Side-chain changes in a minibinder against exodeoxyribonuclease III

The target was exodeoxyribonuclease III from Rhodanobacteraceae.

Target sequence: MKIASWNVNSLKVRLPHLQQWLAEAQPDIVALQETKTVDEKFPVDEIAAMGYRAVFSGQKTYNGVAILARDEPVDAVTDIEGLDDPQRRILAATVGDIRVVNLYVVNGKALGDEKYAYKLHWLAKVRDFLAEEIARHPKLVVLGDFNICRDDRDVYDPVAWGEDIFCSPPERAALQALLDVGLHDSFRLFTEDAGLFSWWDYRQAAFRRNMGLRIDLILISDALKSVATSSIIDKAPRKWEQPSDHAPVALELNL

Starting binder: ISYQFFLNHMPPELLERYLDSDGDDDMELLQKMLEAINEAAGENGEEEITIDEVMMFLDEYAEEQ

A model of the two together, with the target as the first chain:
């Protein structure tokens, strides 16, 4: 089984790239972030023509999340207790016996911004939700764009970045609190290497220069950790014409 | 170019149309916004930007509203 996550940075702009990547990679489940499409305009028929069923929660201009799967996703959740927030950043659904939680984590803008304080509050409520989900769903996947670098291996220049946004101790502690509910960073099961990234700025030739961050994660419960066989960052779409600034990330499970 | 340059040179009616639309005209409106900002960039000696950079500024603008 292959499970993937991809921040597409507009589904309308990236729809041809999504079609190409799904045809090549053949994931069983793919979570999308930054769809930037209201639910009424979600391209259901185009996705169905690609061989996928979809659940989605989107808004105009920014945010938006979707889960695409070969099998019909069921028991969709778009809102969590303790967050009275119209922002479309969370989608949970069940595909077969796998519970999938797709996250587009708050960016936070900068240290000291009210959006940064909101990021930390939002993550605390997500942690409480995940604690309940893992209790009900032994096969849990929590994936998406976390907008946090777990440690200095995930940062191009950790000295220059220091403790700035994405790398601040409070953000790293919030990510650790998600892991502490019983989740594992699946990529780090297979490699300790620094310099492997999922996102590069469009500017300053950052992709060619490998000036990136690893902020796209696939977190898995113990039941899935035991059957994980590979984890990749697929940089091929980042080389296409007019690419997303994120690469897709994928996990293979022996199920 | 900067976010402030974007705000100063984007026709307000294009912003309103994009944010108020249901999405049917998104690609047309994005293209019009791209042409407007790149015309202004050329007139001010700035480098042209891409549609993804326009969307980045629109994301910031919409979150401030």
């Amino acid at each position: 089984m292959k499970i993937a996550s991809w921040n597409v940075n507009s589904l309308k702009v990236r729809l041809p790239h999504l079609q190409q990547w799904l045809a090549e990679a053949q994931p069983d489940i793919v979570a999308l972030q930054e769809t930037k499409t209201v639910d009424e305009k979600f391209p259901v028929d185009e996705i169905a023509a690609m061989g996928y069923r979809a659940v989605f929660s989107g808004q105009k201009t920014y945010n938006g999340v979707a889960i695409l799967a070969r099998d019909e996703p069921v028991d969709a959740v778009t809102d969590i207790e303790g967050l009275d927030d119209p922002q479309r950043r969370i989608l949970a659904a069940t595909v077969g016996d796998i519970r999938v939680v797709n996250l587009y984590v708050v960016n936070g803008k900068a240290l000291g911004d009210e959006k940064y304080a909101y990021k930390l509050h939002w993550l605390a409520k997500v942690r409480d939700f995940l604690a309940e989900e893992i209790a009900r769903h032994p096969k849990l996947v929590v994936l998406g764009d976390f907008n946090i670098c777990r440690d200095d291996r995930d940062v191009y220049d950790p000295v220059a970045w220091g403790e700035d946004i994405f790398c601040s101790p409070p953000e790293r502690a919030a990510l650790q609190a998600l892991l502490d509910v019983g989740l594992h960073d699946s990529f780090r099961l297979f490699t300790e290497d620094a310099g492997l990234f999922s996102w590069w700025d469009y500017r300053q030739a950052a992709f060619r220069r490998n000036m990136g961050l690893r902020i796209d994660l696939i977190l898995i419960s113990d039941a899935l950790k035991s059957v994980a066989t590979s984890s990749i960052i697929d940089k091929a779409p980042r080389k296409w014409e007019q690419p997303s600034d994120h690469a897709p990330v994928a996990l293979e499970l022996n199920l | 170019i900067s976010y402030q340059f974007f705000l100063n040179h984007m026709p307000p009616e294009l912003l309103e149309r994009y944010l108020d639309s249901d999405g049917d005209d998104d690609m047309e409106l994005l293209q019009k916004m791209l042409e407007a900002i790149n015309e202004a960039a050329g007139e001010n000696g700035e480098e042209e930007i891409t549609i993804d950079e326009v969307m980045m500024f629109l994301d910031e603008y919409a979150e401030e509203q």

Every structure and outcome here came from prediction, and none from laboratory measurement.

1. The first mutant combined L19F, D26N and E53T. Binder Leu19 had rested against target Thr61, Asp26 had paired with target Lys12, and Glu53 had grazed target Arg203. Under these changes, predicted affinity moved downward. No reliable pose emerged, so the cause was uncertain, although neutralizing Asp26 would have removed a salt bridge.

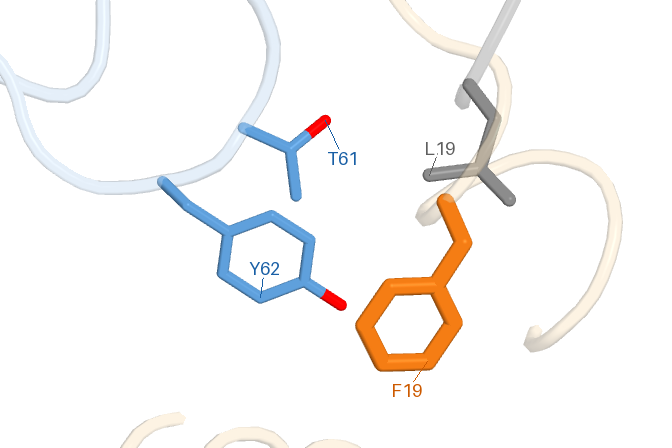
L19F near target Thr61 and Tyr62, with the old side chain gray, the new one orange and target residues blue. The close-ups each come from a single predicted structure, whose polar contacts are dashed; the text follows the consensus of the predictions, so the two can differ.

2. Next came D22E, D59F and A62I. Binder Asp22 had paired with target Lys41, Asp59 had lain against target Tyr62 near Glu34, and Ala62 had touched target Thr61 and Tyr62. Engineered into the baseline, the changes loosened predicted binding. The binder could not be placed confidently; three larger side chains may have crowded the interface.

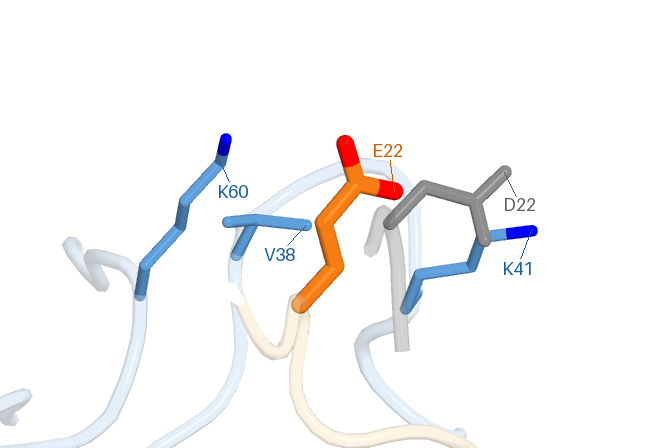
D22E near target Val38, Lys41 and Lys60.

3. This mutant joined L19F, beside target Thr61, with E63K. Binder Glu63 had contacted target Tyr62 and formed salt bridges with Arg89 and Lys115. With this pair, affinity was expected to decrease. The pose was uncertain, but a lysine facing two positive residues could have been repelled.

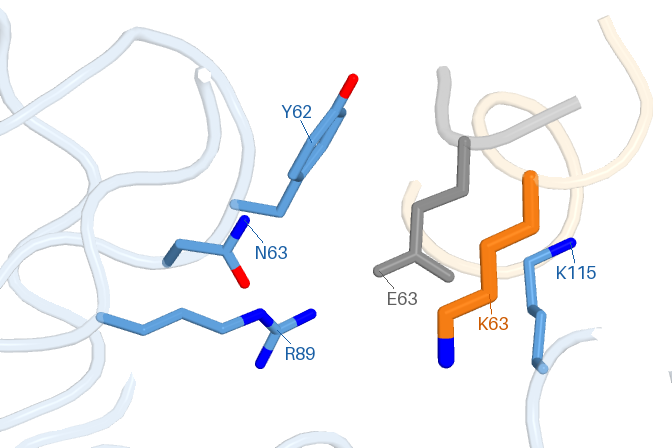
E63K near target Tyr62, Arg89 and Lys115.

4. D52Y and E63W replaced two binder acids with aromatics. Asp52 had paired with target Arg14 and touched Tyr202, while Glu63 had paired with target Arg89 and Lys115. Under these changes, computed affinity fell. No dependable pose was found. Both added bulk and lost charge pairing were plausible causes.

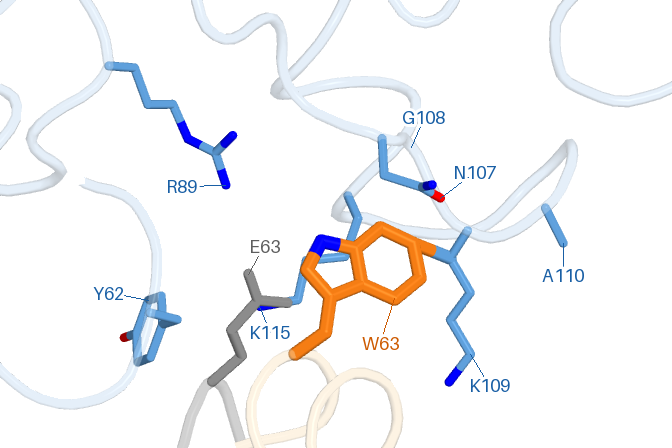
E63W near target Tyr62, Arg89, Lys109 and Lys115.

5. D59S altered the binder aspartate that lay against target Tyr62, close to the like charge of target Glu34. Introduced into the baseline, it tightened predicted binding. Ser59 hydrogen-bonded to the backbone of target Thr61, and binder Ser21 gained a hydrogen bond to target Lys60. A small, neutral side chain probably relieved repulsion from Glu34 without crowding the site. This mutant became the baseline.

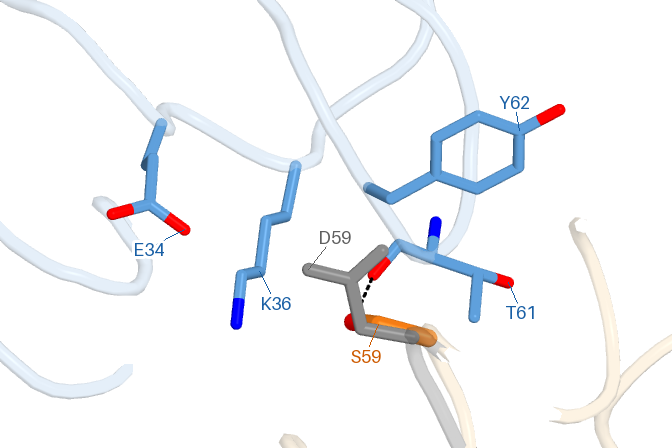
D59S near target Glu34, Lys36, Thr61 and Tyr62.

6. D20E and M56N changed two binder residues that had no stable contact with the target. With both in place, affinity was expected to increase. Glu20 remained unengaged, but Asn56 hydrogen-bonded to target Asn9, and binder Ser59 to target Lys36. Binder Ser21 lost its bond to target Lys60, and Glu63 its bridge to target Lys115. The new amide offered the likelier explanation, although it was not tested alone. Both changes were carried forward.

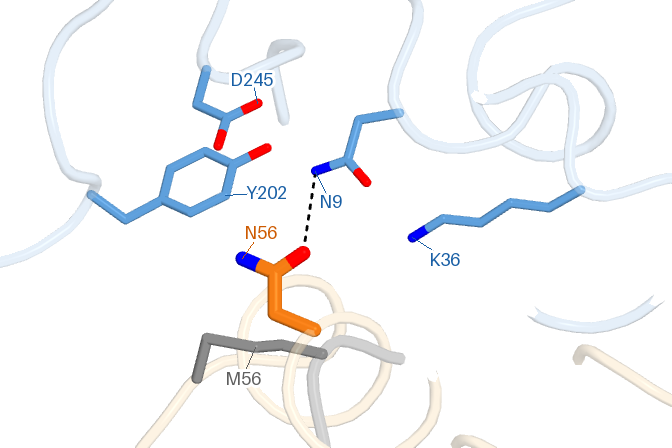
M56N near target Asn9, Lys36, Tyr202 and Asp245.

7. L7K, in the binder's first helix, and T50S, in a loop, also involved residues without lasting target contacts. Under these changes, predicted affinity hardly moved. Neither new side chain engaged the target, and a salt bridge that appeared between binder Glu53 and target Arg203 brought no evident net benefit. The baseline was retained.

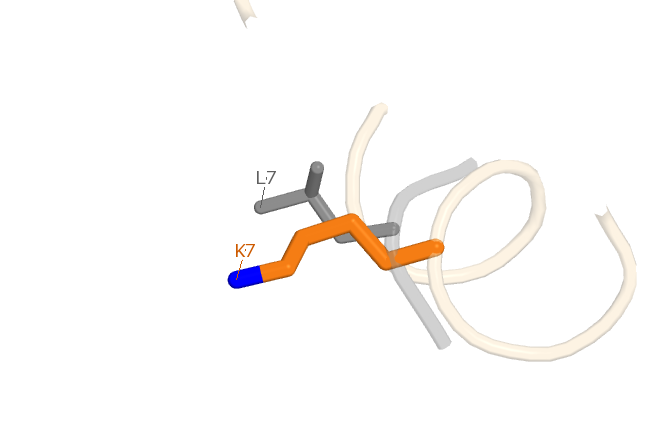
L7K, with no target residue near enough to be drawn.

8. D52T and N56S replaced binder Asp52, which paired with target Arg14 and touched Tyr202, and Asn56, which bonded to target Asn9. Built into the baseline, they loosened modelled binding. Thr52 still met Tyr202 and hydrogen-bonded to Arg14, but Ser56 only brushed target Asn9 and Lys36. Binder Asp22 also lost its bridge to target Lys41. Serine may have been too short to preserve the Asn9 bond.

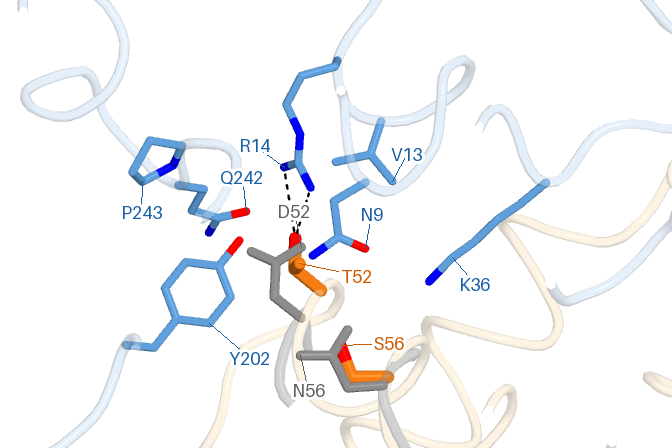
D52T and N56S near target Asn9, Arg14, Lys36 and Tyr202.

9. This mutant carried Y18I, D52N and M55L. Binder Tyr18 had rested on target Thr61 and made a backbone hydrogen bond with Lys60. Asp52 had paired with target Arg14, and Met55 had covered target Ser10 and Val13. With these changes, affinity was expected to decrease sharply. Asn52 hydrogen-bonded to Arg14 and the backbone of target Pro243, and Leu55 kept the methionine's contacts. Ile18, however, scarcely reached Thr61, and binder Asp26 lost a bridge to Lys60, suggesting that removal of the tyrosine was costly.

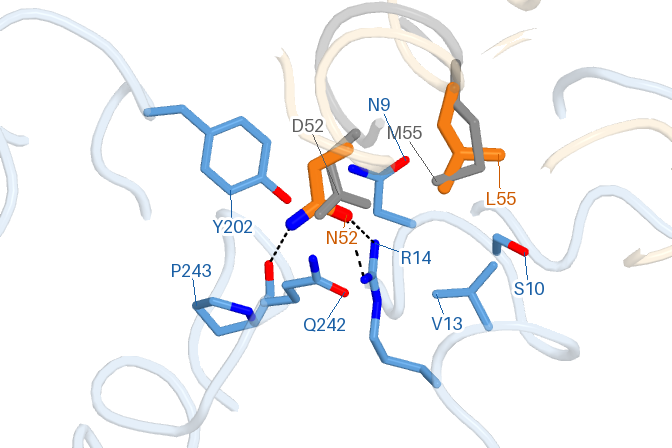
D52N and M55L near target Ser10, Val13, Arg14, Tyr202 and Pro243.

10. Y18M, M55L and E63Q came next. Binder Tyr18 had engaged target Lys60 and Thr61, Met55 target Ser10 and Val13, and Glu63 target Tyr62 and Arg89. Under this combination, predicted affinity dropped steeply. Leu55 preserved its packing, Gln63 kept Tyr62 without the Arg89 bridge, and Met18 only grazed Lys60. New contacts from binder Ser21 and Leu58 did not compensate. Suspicion again fell on losing the broad ring of Tyr18.

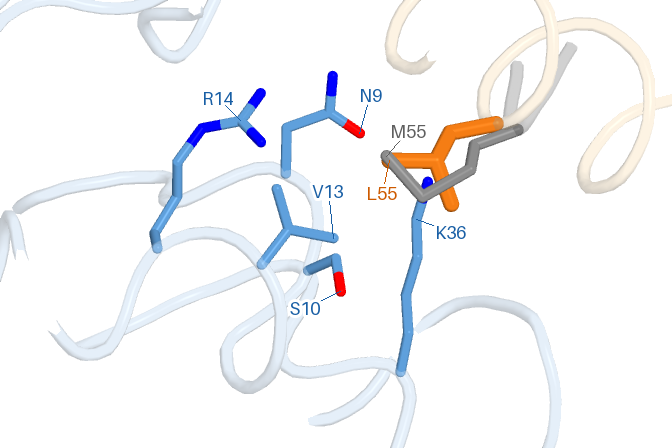
M55L near target Ser10, Val13 and Arg14.

11. M55F, S59N and E64D all lay in the binder's fourth helix. Met55 had covered target Ser10 and Val13, Ser59 had bonded to target Lys36 and Thr61, and Glu64 had paired with target Lys109. Engineered into the baseline, they greatly loosened predicted binding. Without a trustworthy pose, crowding at positions 55 and 59 or a shorter reach at 64 remained conjecture.

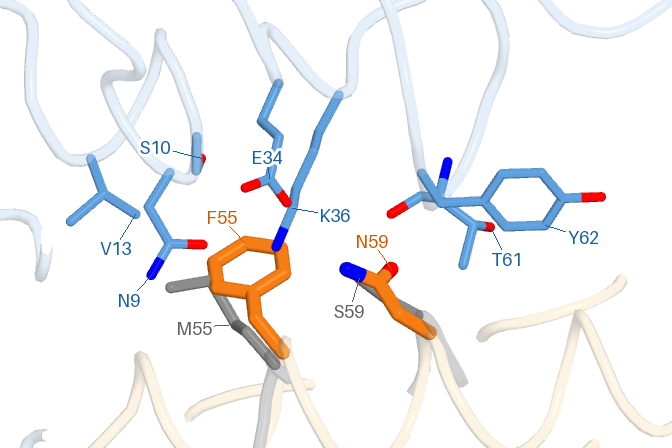
M55F and S59N near target Ser10, Val13, Glu34, Lys36 and Thr61.

12. This mutant combined L19F, M27A and S59D. Binder Leu19 had skimmed target Lys60 and Thr61, Met27 had lain on target Val13, and Ser59 had bonded to target Lys36 and Thr61. With these replacements, affinity was expected to decrease greatly. The placement was unreliable, but Asp59 presumably restored the repulsion from target Glu34, and alanine offered less surface to Val13.

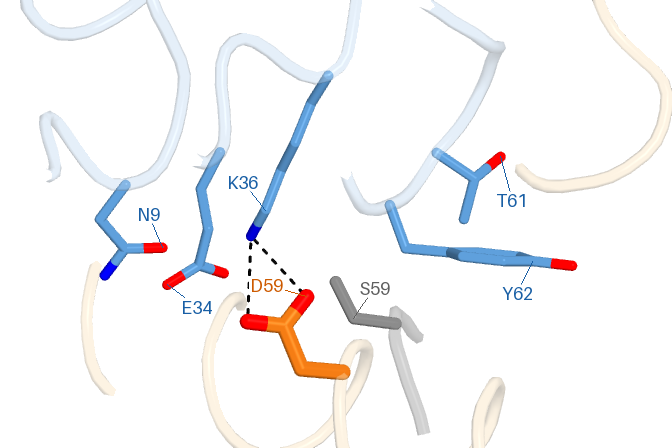
S59D near target Glu34, Lys36, Thr61 and Tyr62.

13. T50S was tested alone, at a binder loop position with no persistent target contact. Under this change, computed affinity stayed about the same. Ser50 was equally unengaged, so the missing methyl group apparently mattered little. The baseline stood.

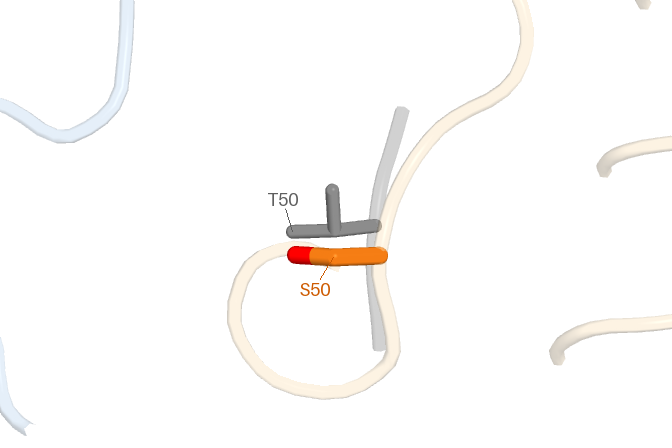
T50S, with no target residue close enough to show.

14. S59I and E63D replaced binder Ser59, bonded to target Lys36 and Thr61, and Glu63, which met target Tyr62 and Arg89. Placed in the baseline, they loosened predicted binding markedly. Ile59 traded its hydrogen bonds for packing against Tyr62, while Asp63 bonded to Tyr62 and paired with target Lys115. Despite some gains elsewhere, binder Tyr18 and Ala62 lost their packing on Thr61, and Glu64 its bridge to target Lys109. The branched isoleucine may have pushed the binder into a poorer position.

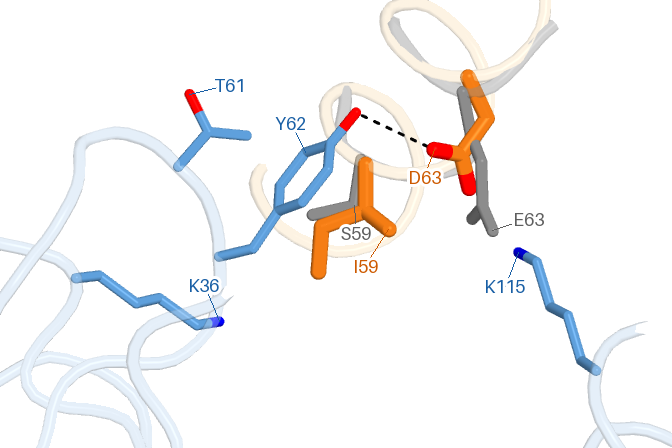
S59I and E63D near target Lys36, Thr61, Tyr62 and Lys115, with the old binder laid onto the new pose.

15. D52N, M55L and E63Q were combined. Binder Asp52 had met target Arg14 and Tyr202, Met55 target Ser10 and Val13, and Glu63 target Tyr62 and Arg89. With these changes, affinity was expected to increase greatly, and the mutant became the baseline. Asn52 kept Tyr202 and hydrogen-bonded to Arg14 and the backbone of target Pro243, using an amide that can both donate and accept hydrogen bonds. Leu55 and Gln63 retained their packing. The Arg14 and Arg89 salt bridges and both hydrogen bonds from binder Ser59 disappeared, so the contacts explained the gain only partly, and no single change could be credited. All three had appeared in mutant 9 or 10, which strengthened the inference that replacing Tyr18 caused those losses.

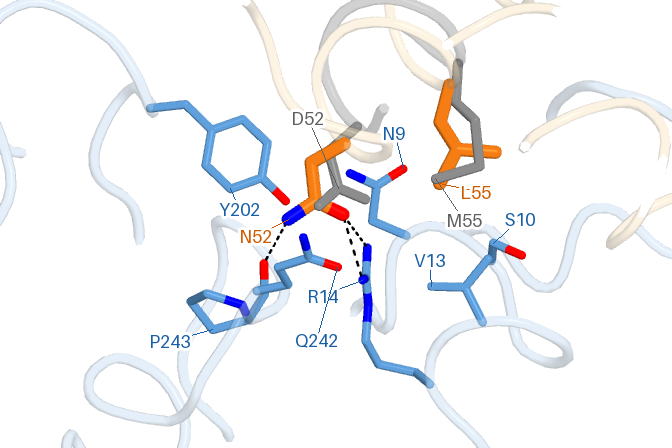
D52N and M55L near target Ser10, Val13, Arg14, Tyr202 and Pro243.

Mutant 15 was the best design, with a confidently modelled interface and predicted binding far stronger than at the start. It carried D20E, D52N, M55L, M56N, D59S and E63Q.

Final binder: ISYQFFLNHMPPELLERYLESDGDDDMELLQKMLEAINEAAGENGEEEITINEVLNFLSEYAQEQ

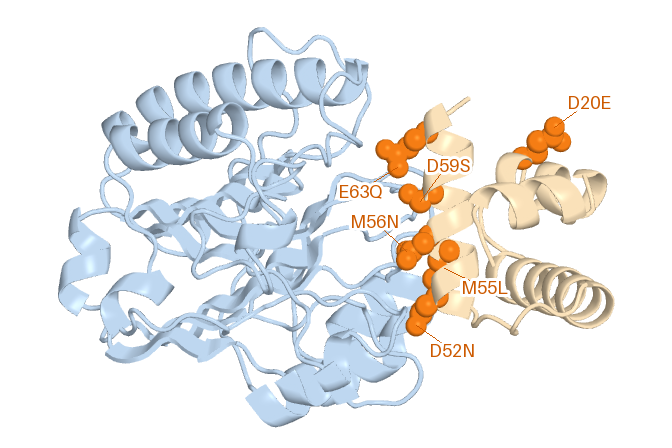
The final complex, with the target pale blue, the binder pale orange and side chains that differ from the start as orange spheres.

Overall, the predictions favored a binder with tyrosine at position 18, against target Lys60 and Thr61, and aliphatic residues at 27, 51 and 55, over target Val13. Acids at binder positions 22, 24, 26 and 64 complemented target Lys41, Lys12, Lys60, Lys109 and Lys115. Neutral amides suited position 52 near target Arg14 and Pro243, 56 near target Asn9, and 63 against target Tyr62, although each arrived alongside other changes. The clearest preference was for small, uncharged serine over aspartate at 59, near target Glu34.

The predictions argued against replacing Tyr18 or placing an acid at 59. More tentatively, since these changes came only in combinations, they disfavored phenylalanine at 19, aromatics at 52, 55 and 63, larger residues at 59 and 62, and a positive charge at 63.